The surface that this nanobody covers, on a DUF4440 domain-containing protein from Sphingobium, brings together helix, strand and loop residues. It mixes hydrophobic side chains with charged groups and exposed backbone, and the starting binder meets it mainly through CDR1 and CDR2.

Target sequence: MMQDLETMLEQRGGERRAALIAQDRHALEDLLADDLIHVHASGAVQNKGEFLTYALEVMRFVDIAQHEAAVRPAGDNGAIVSGAVTTSLMRRATGEQLTSRTFATQVWRRESGGLWRQVAYHATRLP

Starting binder: QVQLVESGGGLVQPGRSLRLSCAASGYTVSNHENAWYRQAPGKQRELVASIDPDEWTYYADSVKGRFTISRDNGKNTVYLQMNSLKPEDTAVYYCNVNVGGYWGQGTQVTVSS

Here is the predicted structure of the unmutated complex.
């Protein structure tokens, strides 16, 4: 269970990154909890609907690199994933390309039916 | 319900400055992309400036170095500081949230001698 948890969350994290890049709303809706709190490096706080609008209508995720993620259980139904993330973005309105370097802490929760969903994402800016 | 109210427009001489304000209600300005667009008579509406939740800004080439977008989260208000105004800046300026989402009613800026 606990060792399988690390493998599962590494896979779910990869699925989230791929879904963002692919702009796959259905996959994102299954990966993200309905009570998601997403905190940007600026301190801006988005709920699930606001984050989906950001990810699917405002920005285009071009690439996302997760660096040396640590996975830690938080009880039977919770897990914390932390590590540096490099994100390549394009602003949809203009085509402007942007790069973000952050340290991110993610909280994942096992929900009914056994599916793990992200309930929190919290980023701080790295140089 | 979301409401955006622009103010600060007017008639000014070339070289002068204006500050436009967009007072928002029904959402938190820092959680969304906020933008200023403008539309001159007979032209299509164009993006002038934007600021996103990560505080990255964009400026159209025609205004870069002269205009500054900002926001005051305590007042839930987005601003456009317009310096060194030119006749070609004459337009109705619109505040917008979440590109193509909600729009204000617009404020007229006229730059003429």
């Amino acid at each position: 269970m606990m060792q399988d948890l690390e493998t599962m969350l590494e896979q779910r994290g990869g699925e989230r990154r791929a879904a963002l890049i692919a702009q796959d709303r259905h996959a994102l809706e299954d990966l993200l909890a309905d009570d998601l709190i997403h905190v940007h490096a600026s301190g801006a706080v988005q709920n699930k609907g606001e984050f989906l609008t950001y990810a699917l209508e405002v920005m285009r995720f071009v690439d996302i690199a997760q660096h040396e993620a640590a996975v830690r259980p938080a009880g039977d139904n919770g897990a914390i994933v932390s590590g540096a993330v490099t994100t390549s973005l394009m602003r949809r309105a203009t085509g402007e390309q942007l790069t973000s370097r952050t340290f991110a802490t993610q909280v994942w929760r096992r929900e009914s039916g056994g599916l793990w969903r992200q309930v929190a994402y919290h980023a701080t800016r790295l140089p | 319900q979301v409401q955006l109210v622009e103010s600060g427009g007017g008639l000014v001489q070339p070289g002068r400055s204006l500050r436009l304000s967009c007072a928002a209600s029904g959402y938190t300005v820092s959680n969304h992309e906020n933008a200023w667009y403008r539309q001159a008579p007979g032209k299509q509406r164009e993006l002038v400036a934007s600021i996103d939740p990560d505080e990255w800004t964009y400026y159209a080439d025609s205004v870069k170095g002269r205009f500054t977008i900002s926001r005051d989260n305590g007042k839930n208000t987005v601003y456009l500081q317009m310096n060194s105004l030119k006749p070609e800046d004459t337009a109705v300026y619109y505040c917008n949230v979440n590109v193509g989402g909600y729009w204000g009613q617009g404020t007229q800026v006229t730059v003429s001698s």

The structures and binding outcomes described here are all computer predictions, not measurements. Residues are numbered sequentially along each chain, without an antibody scheme. Each trial makes substitutions in the working design, the best binder so far.

In the first trial, with phenylalanine in place of Ser30 and tryptophan in place of Pro53, the predicted bond with the target is weaker than in the starting binder. Ser30 only grazes target Ala44, but Pro53 rests against target His40 and Tyr54, its backbone hydrogen-bonded to Ser42. Tryptophan may be too bulky there, although the variant has no reliable pose to confirm it.

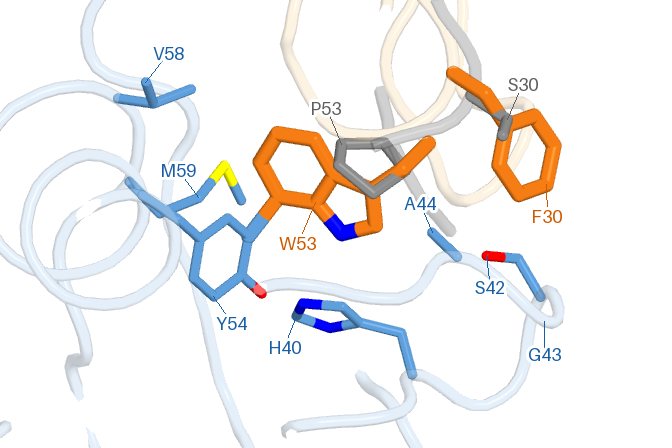
Tryptophan in place of Pro53 and phenylalanine in place of Ser30 near target His40, Ala44 and Tyr54, with old side chains gray, new ones orange and target residues blue. The close-ups each come from a single predicted structure, whose polar contacts are dashed; a bond that most other predictions lack is treated as absent in the text.

The binder next takes alanine in place of Glu55, valine in place of Trp56 and tyrosine in place of Thr57. Its modelled grip loosens. Glu55 lies against target Ser42, and Trp56 spreads across target Leu89, Leu98, Thr99 and Ser100. The variant's placement is uncertain, but valine could hardly cover as much surface as an indole ring.

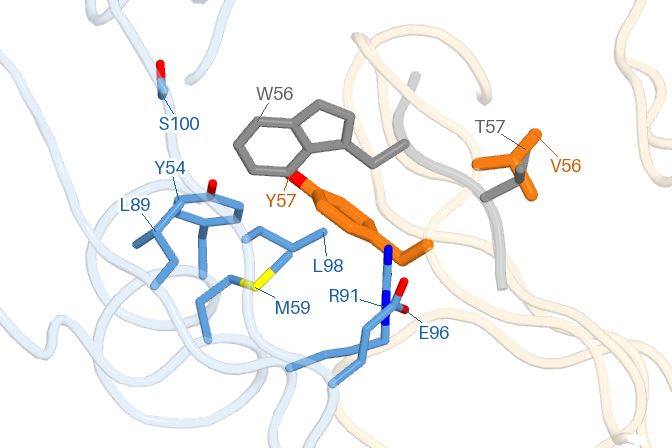
Valine in place of Trp56 and tyrosine in place of Thr57, overlaid on the earlier pose near target Leu89, Arg91 and Leu98.

Consider asparagine in place of Glu33 and serine in place of Asp52, which together worsen predicted binding. Glu33 forms a salt bridge with target Arg91, while Asp52 touches target Met59. No dependable pose emerges, but removing two negative charges plausibly leaves the arginine poorly compensated.

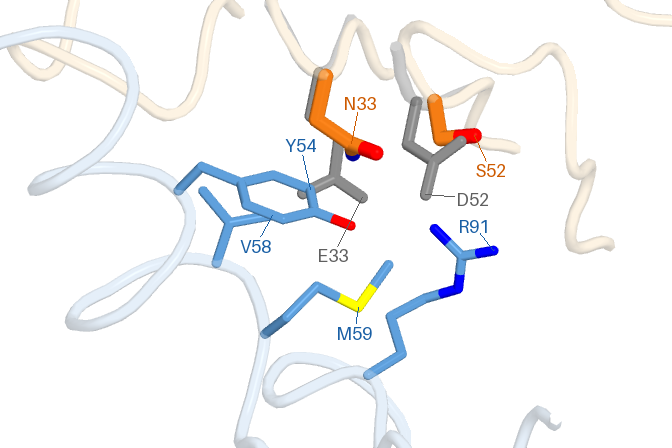
Asparagine in place of Glu33 and serine in place of Asp52, overlaid on the earlier pose near target Val58, Met59 and Arg91.

With asparagine in place of His32, aspartate in place of Glu55 and leucine in place of Val99, the binder is predicted to underperform the working design. His32 hydrogen-bonds to target Glu50 and Glu55 meets target Ser42, whereas Val99 has no steady partner. The new contacts cannot be established, so the cause remains open.

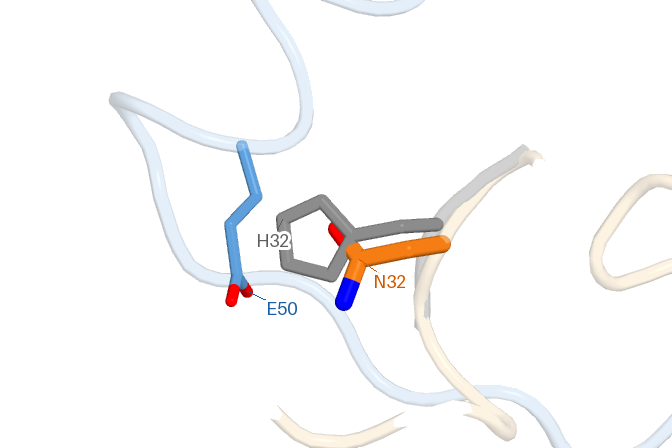
Asparagine in place of His32, overlaid on the earlier pose beside target Glu50.

Aspartate in place of Ser50, threonine in place of Asp54 and proline in place of Tyr58 appear to impair computed binding. Asp54 hydrogen-bonds to target His40, Tyr54 and the Ala41 backbone, and Tyr58 leans on target Arg91 and Thr94. The variant cannot be placed reliably. Threonine may be a poor stand-in for a carboxylate, and proline may distort the binder's backbone.

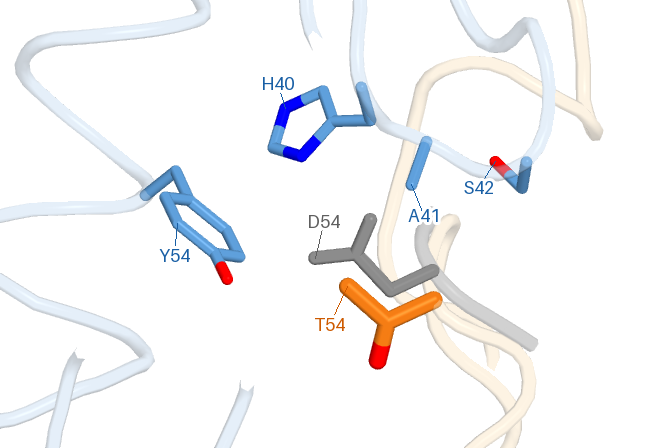
Threonine in place of Asp54, overlaid on the earlier pose among target His40, Ala41 and Tyr54.

In the variant with glutamate in place of Asp54 and asparagine in place of Trp56, the predicted association is weaker than in the working design. The first substitution keeps the charge facing target His40, while the second removes the ring covering target Leu89 and Leu98. Lost hydrophobic contact is a reasonable suspect, though the pose is unresolved.

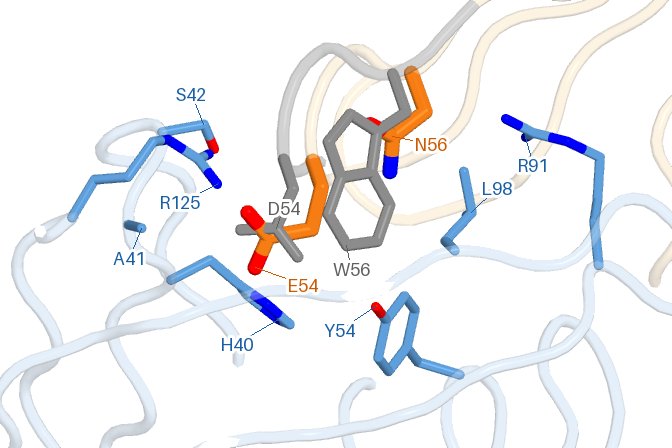
Glutamate in place of Asp54 and asparagine in place of Trp56, near target His40, Leu98 and Arg125.

The binder is altered by glycine in place of Asn31 and arginine in place of Thr57. Its predicted hold slackens. Asn31 hydrogen-bonds to the target's Val45 backbone and, through its own backbone, to Gln46. Glycine gives up the side-chain bond, and arginine may bring like charge near target Arg91, but no trustworthy pose tests either idea.

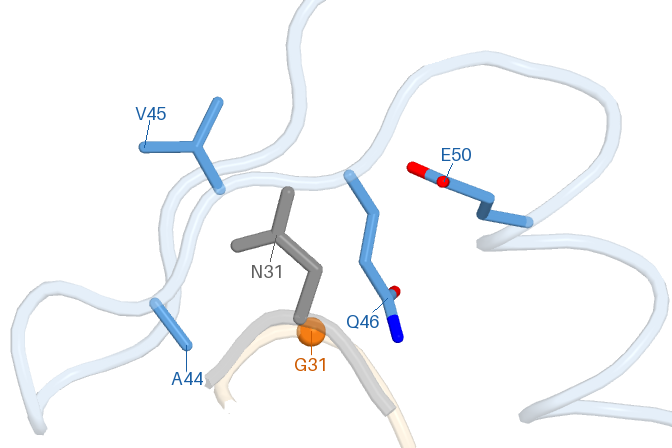
Glycine in place of Asn31, near target Val45, Gln46 and Glu50.

Take phenylalanine in place of His32 and tyrosine in place of Glu33, a pair that lowers expected affinity. These rings can reproduce neither the histidine's hydrogen bond to target Glu50 nor the salt bridge to target Arg91, which may explain the decline. Where they settle is unclear, and the starting binder remains the working design.

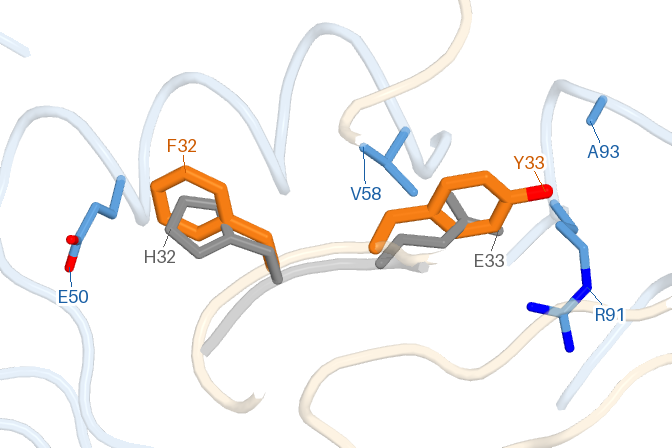
Phenylalanine in place of His32 and tyrosine in place of Glu33, near target Glu50, Val58 and Arg91.

With asparagine in place of His32, glutamate in place of Asp54 and arginine in place of Val99, the binder is predicted to outperform the working design by far. Glu54, one methylene longer than aspartate, forms a salt bridge with target Arg125 and hydrogen-bonds to target His40 and the backbone of Ala41 and Ser42. Arg99 in CDR3 reaches the target's Glu57 backbone and lies against its Arg92 and Ala93. Asn32 scarcely meets target Glu50, but binder Asn31 takes up a hydrogen bond to it.

All three substitutions are carried forward and share the credit. Two have already appeared in losing variants, so a combination's result need not hold for each member.

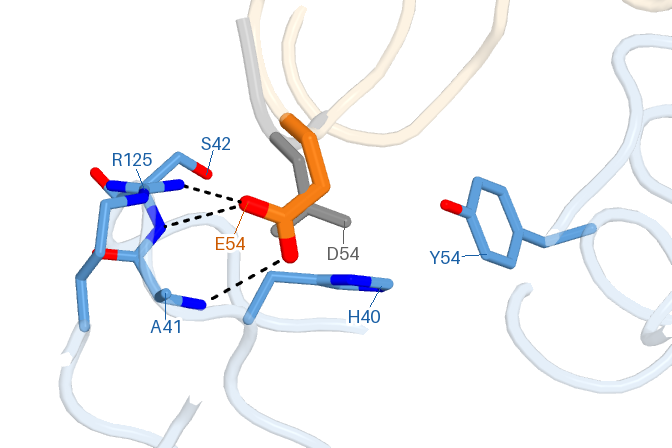
Glutamate in place of Asp54, among target His40, Ala41, Ser42 and Arg125.

Histidine in place of Pro53, valine in place of Glu54 and lysine in place of Arg99 appear to impair modelled binding severely. Valine cannot sustain the carboxylate's bonds to target His40 and Arg125, and histidine may fit poorly where proline meets target Tyr54. Without a credible pose, these remain inferences.

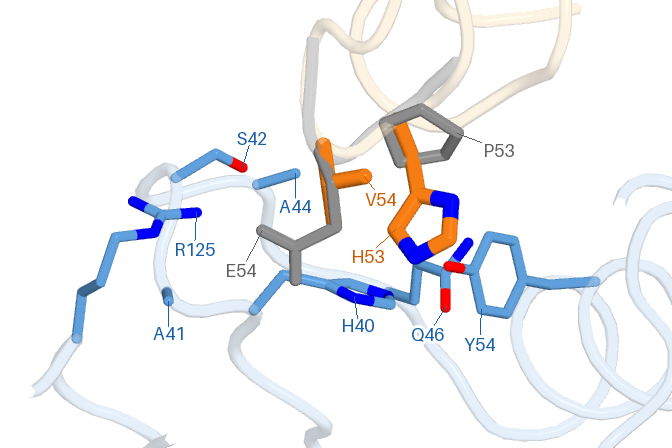
Valine in place of Glu54 and histidine in place of Pro53, overlaid on the earlier pose near target His40, Tyr54 and Arg125.

In the variant with alanine in place of Asp52 and serine in place of Arg99, predicted binding is stronger than in the working design. Both smaller residues make only glancing contact, so their own interactions do not explain the gain. Elsewhere, Glu54 trades target His40 for Tyr54, and the backbone of Trp56 gains a hydrogen bond to target Arg91, suggesting that the interface resettles. Both substitutions are kept.

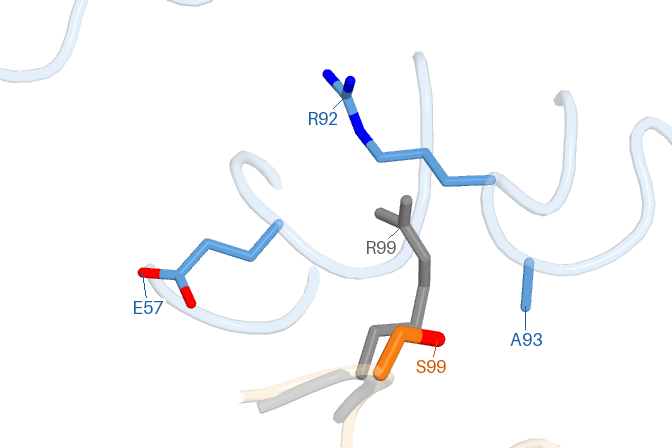
Serine in place of Arg99, near target Glu57, Arg92 and Ala93.

The binder then receives isoleucine in place of Ser50 and arginine in place of Ser99. Its computed grip is greatly loosened. Position 50 loses a hydrogen bond to target Arg91, and Arg99 regains the target's Glu57 backbone but sits near the like charge of its Arg92. Binder Pro53 and Glu54 also lose hydrogen bonds. Repulsion may contribute, though arginine at 99 has also belonged to an improved design.

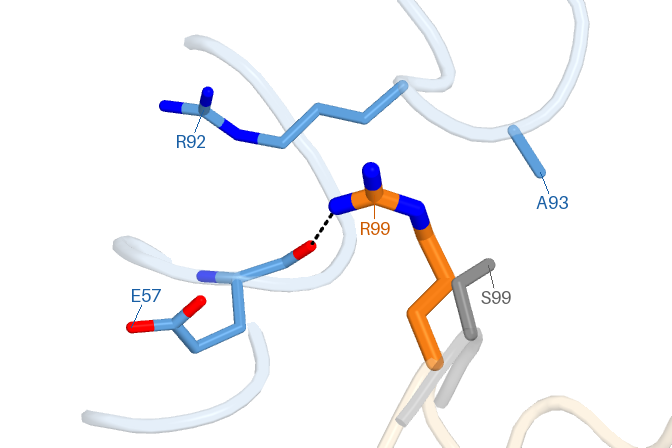
Arginine in place of Ser99, near target Glu57, Arg92 and Ala93.

Consider tyrosine in place of Thr57 and tryptophan in place of Asn98, which sharply worsen predicted binding. Thr57 only brushes target Arg91 and Glu96, while Asn98 rests on Thr53 and Val58 in a helical part of the target. There may be too little room for large rings, although the variant's geometry is uncertain.

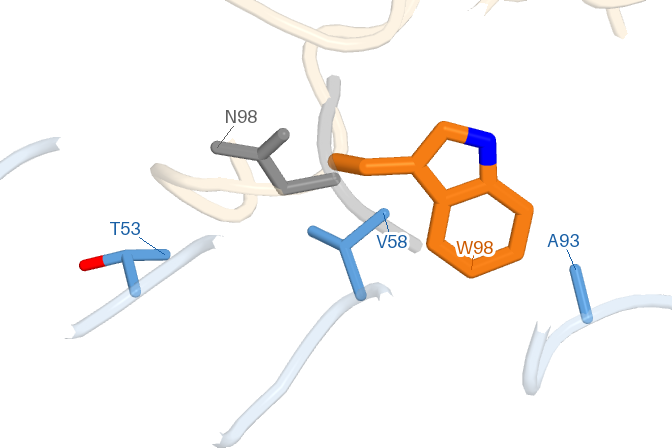
Tryptophan in place of Asn98, near target Thr53, Val58 and Ala93.

With tryptophan in place of Ser50 and leucine in place of Trp56, the binder is expected to fall far short of the working design. Ser50 bonds to target Arg91, and Trp56 covers target Met59, Leu89, Leu98 and Ser100. No firm pose results. Crowding at 50 is possible, as is a need for more breadth at 56 than leucine supplies.

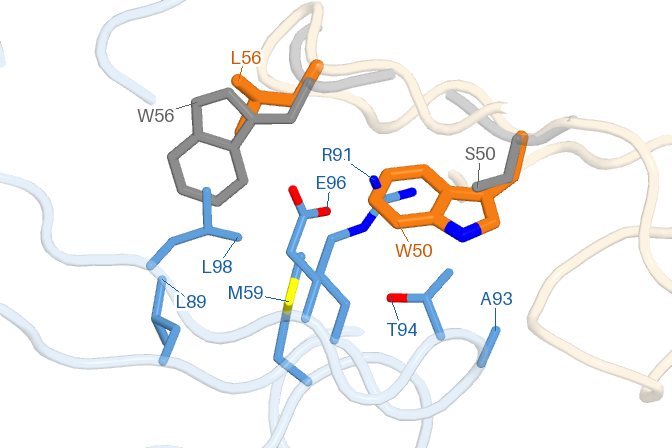
Leucine in place of Trp56 and tryptophan in place of Ser50, overlaid on the earlier pose near target Leu89, Arg91 and Leu98.

Isoleucine in place of Ser50 and aspartate in place of Ala52 appear to improve predicted binding greatly. Ile50 lies against target Arg91, while the restored Asp52 forms a salt bridge with that arginine and touches target Met59. Glu54 returns from target Tyr54 to His40. Arginine offers both an aliphatic stem and a charged tip, so a hydrophobe and an acid may complement it jointly. That would fit the earlier loss with Ile50, when Asp52 was absent, although position 99 also differed. This variant becomes the working design.

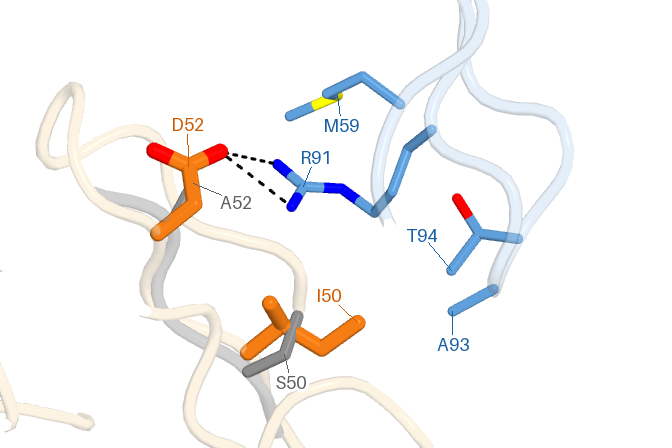
Isoleucine in place of Ser50 and aspartate in place of Ala52, near target Met59 and Arg91.

In the variant with tyrosine in place of Asn31, threonine in place of Ile50 and glutamine in place of Asp52, the modelled bond is far weaker. The outgoing residues hydrogen-bond to target Val45, Gln46 and Glu50 and flank target Arg91. Both patches are probably disturbed, though the replacements cannot be located with confidence.

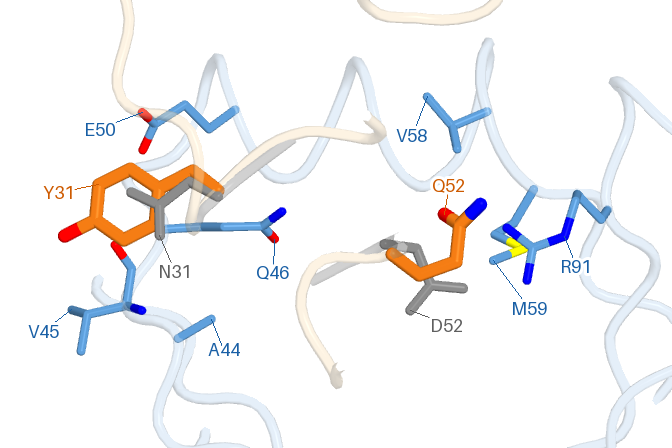
Tyrosine in place of Asn31 and glutamine in place of Asp52, overlaid on the earlier pose near target Val45, Glu50 and Arg91.

The binder is altered by tyrosine in place of Glu33, serine in place of Ile50 and threonine in place of Ser99. Its predicted hold is much reduced. Tyr33 touches target Val58 and Arg91 but offers no salt bridge, Ser50 hardly reaches that arginine, and Thr99 finds no steady partner. Asp52 also loses target Met59. The ring's contact seemingly cannot make up for the lost charge pairing and packing.

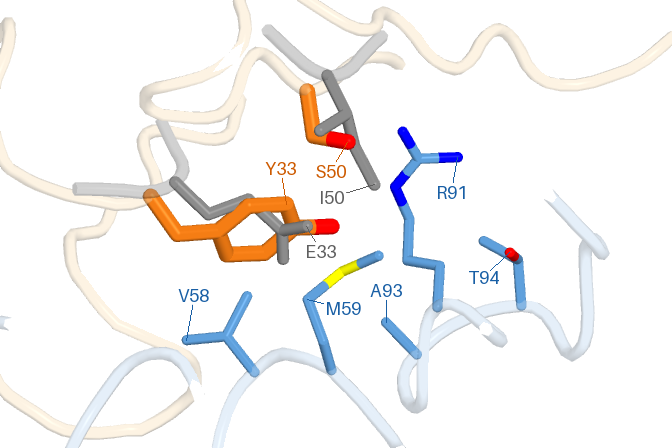
Tyrosine in place of Glu33 and serine in place of Ile50, near target Val58, Met59 and Arg91.

The best design overall carries asparagine in place of His32, isoleucine in place of Ser50, glutamate in place of Asp54 and serine in place of Val99. It is predicted to bind far better than the starting binder, and its interface is modelled with confidence.

Final binder: QVQLVESGGGLVQPGRSLRLSCAASGYTVSNNENAWYRQAPGKQRELVAIIDPEEWTYYADSVKGRFTISRDNGKNTVYLQMNSLKPEDTAVYYCNVNSGGYWGQGTQVTVSS

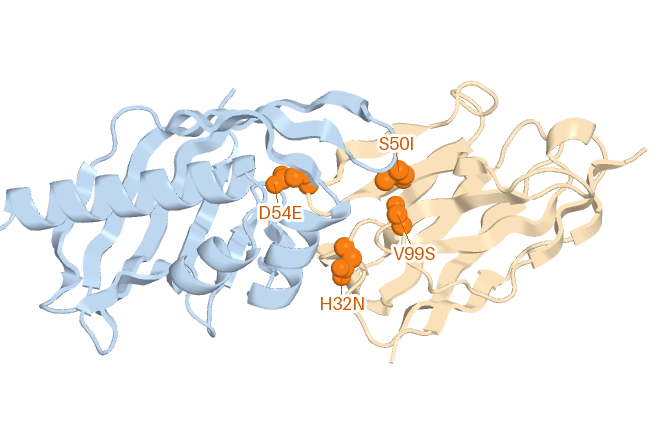
The whole final complex, with the target pale blue, the binder pale orange and side chains that differ from the start as orange spheres.

The predictions favor a binder that meets this target's arginines with acids. Binder Glu33 and Asp52 pair with target Arg91, with Ile50 packed alongside, and Glu54 reaches target Arg125 and His40. They also favor a broad aromatic residue at binder position 56 over target Leu89 and Leu98, a compact proline at 53 against target Tyr54, and an asparagine at 31 to hydrogen-bond with target Val45, Gln46 and Glu50. Modest polar residues suffice at binder positions 32 and 99.

The predictions disfavor combinations that remove the charge at binder position 33 or 54, shrink Trp56, replace Asn31, or put large rings at 50, 53, 57 or 98. Because every trial changes several residues, these preferences are best applied together, with each side chain judged alongside its neighbours.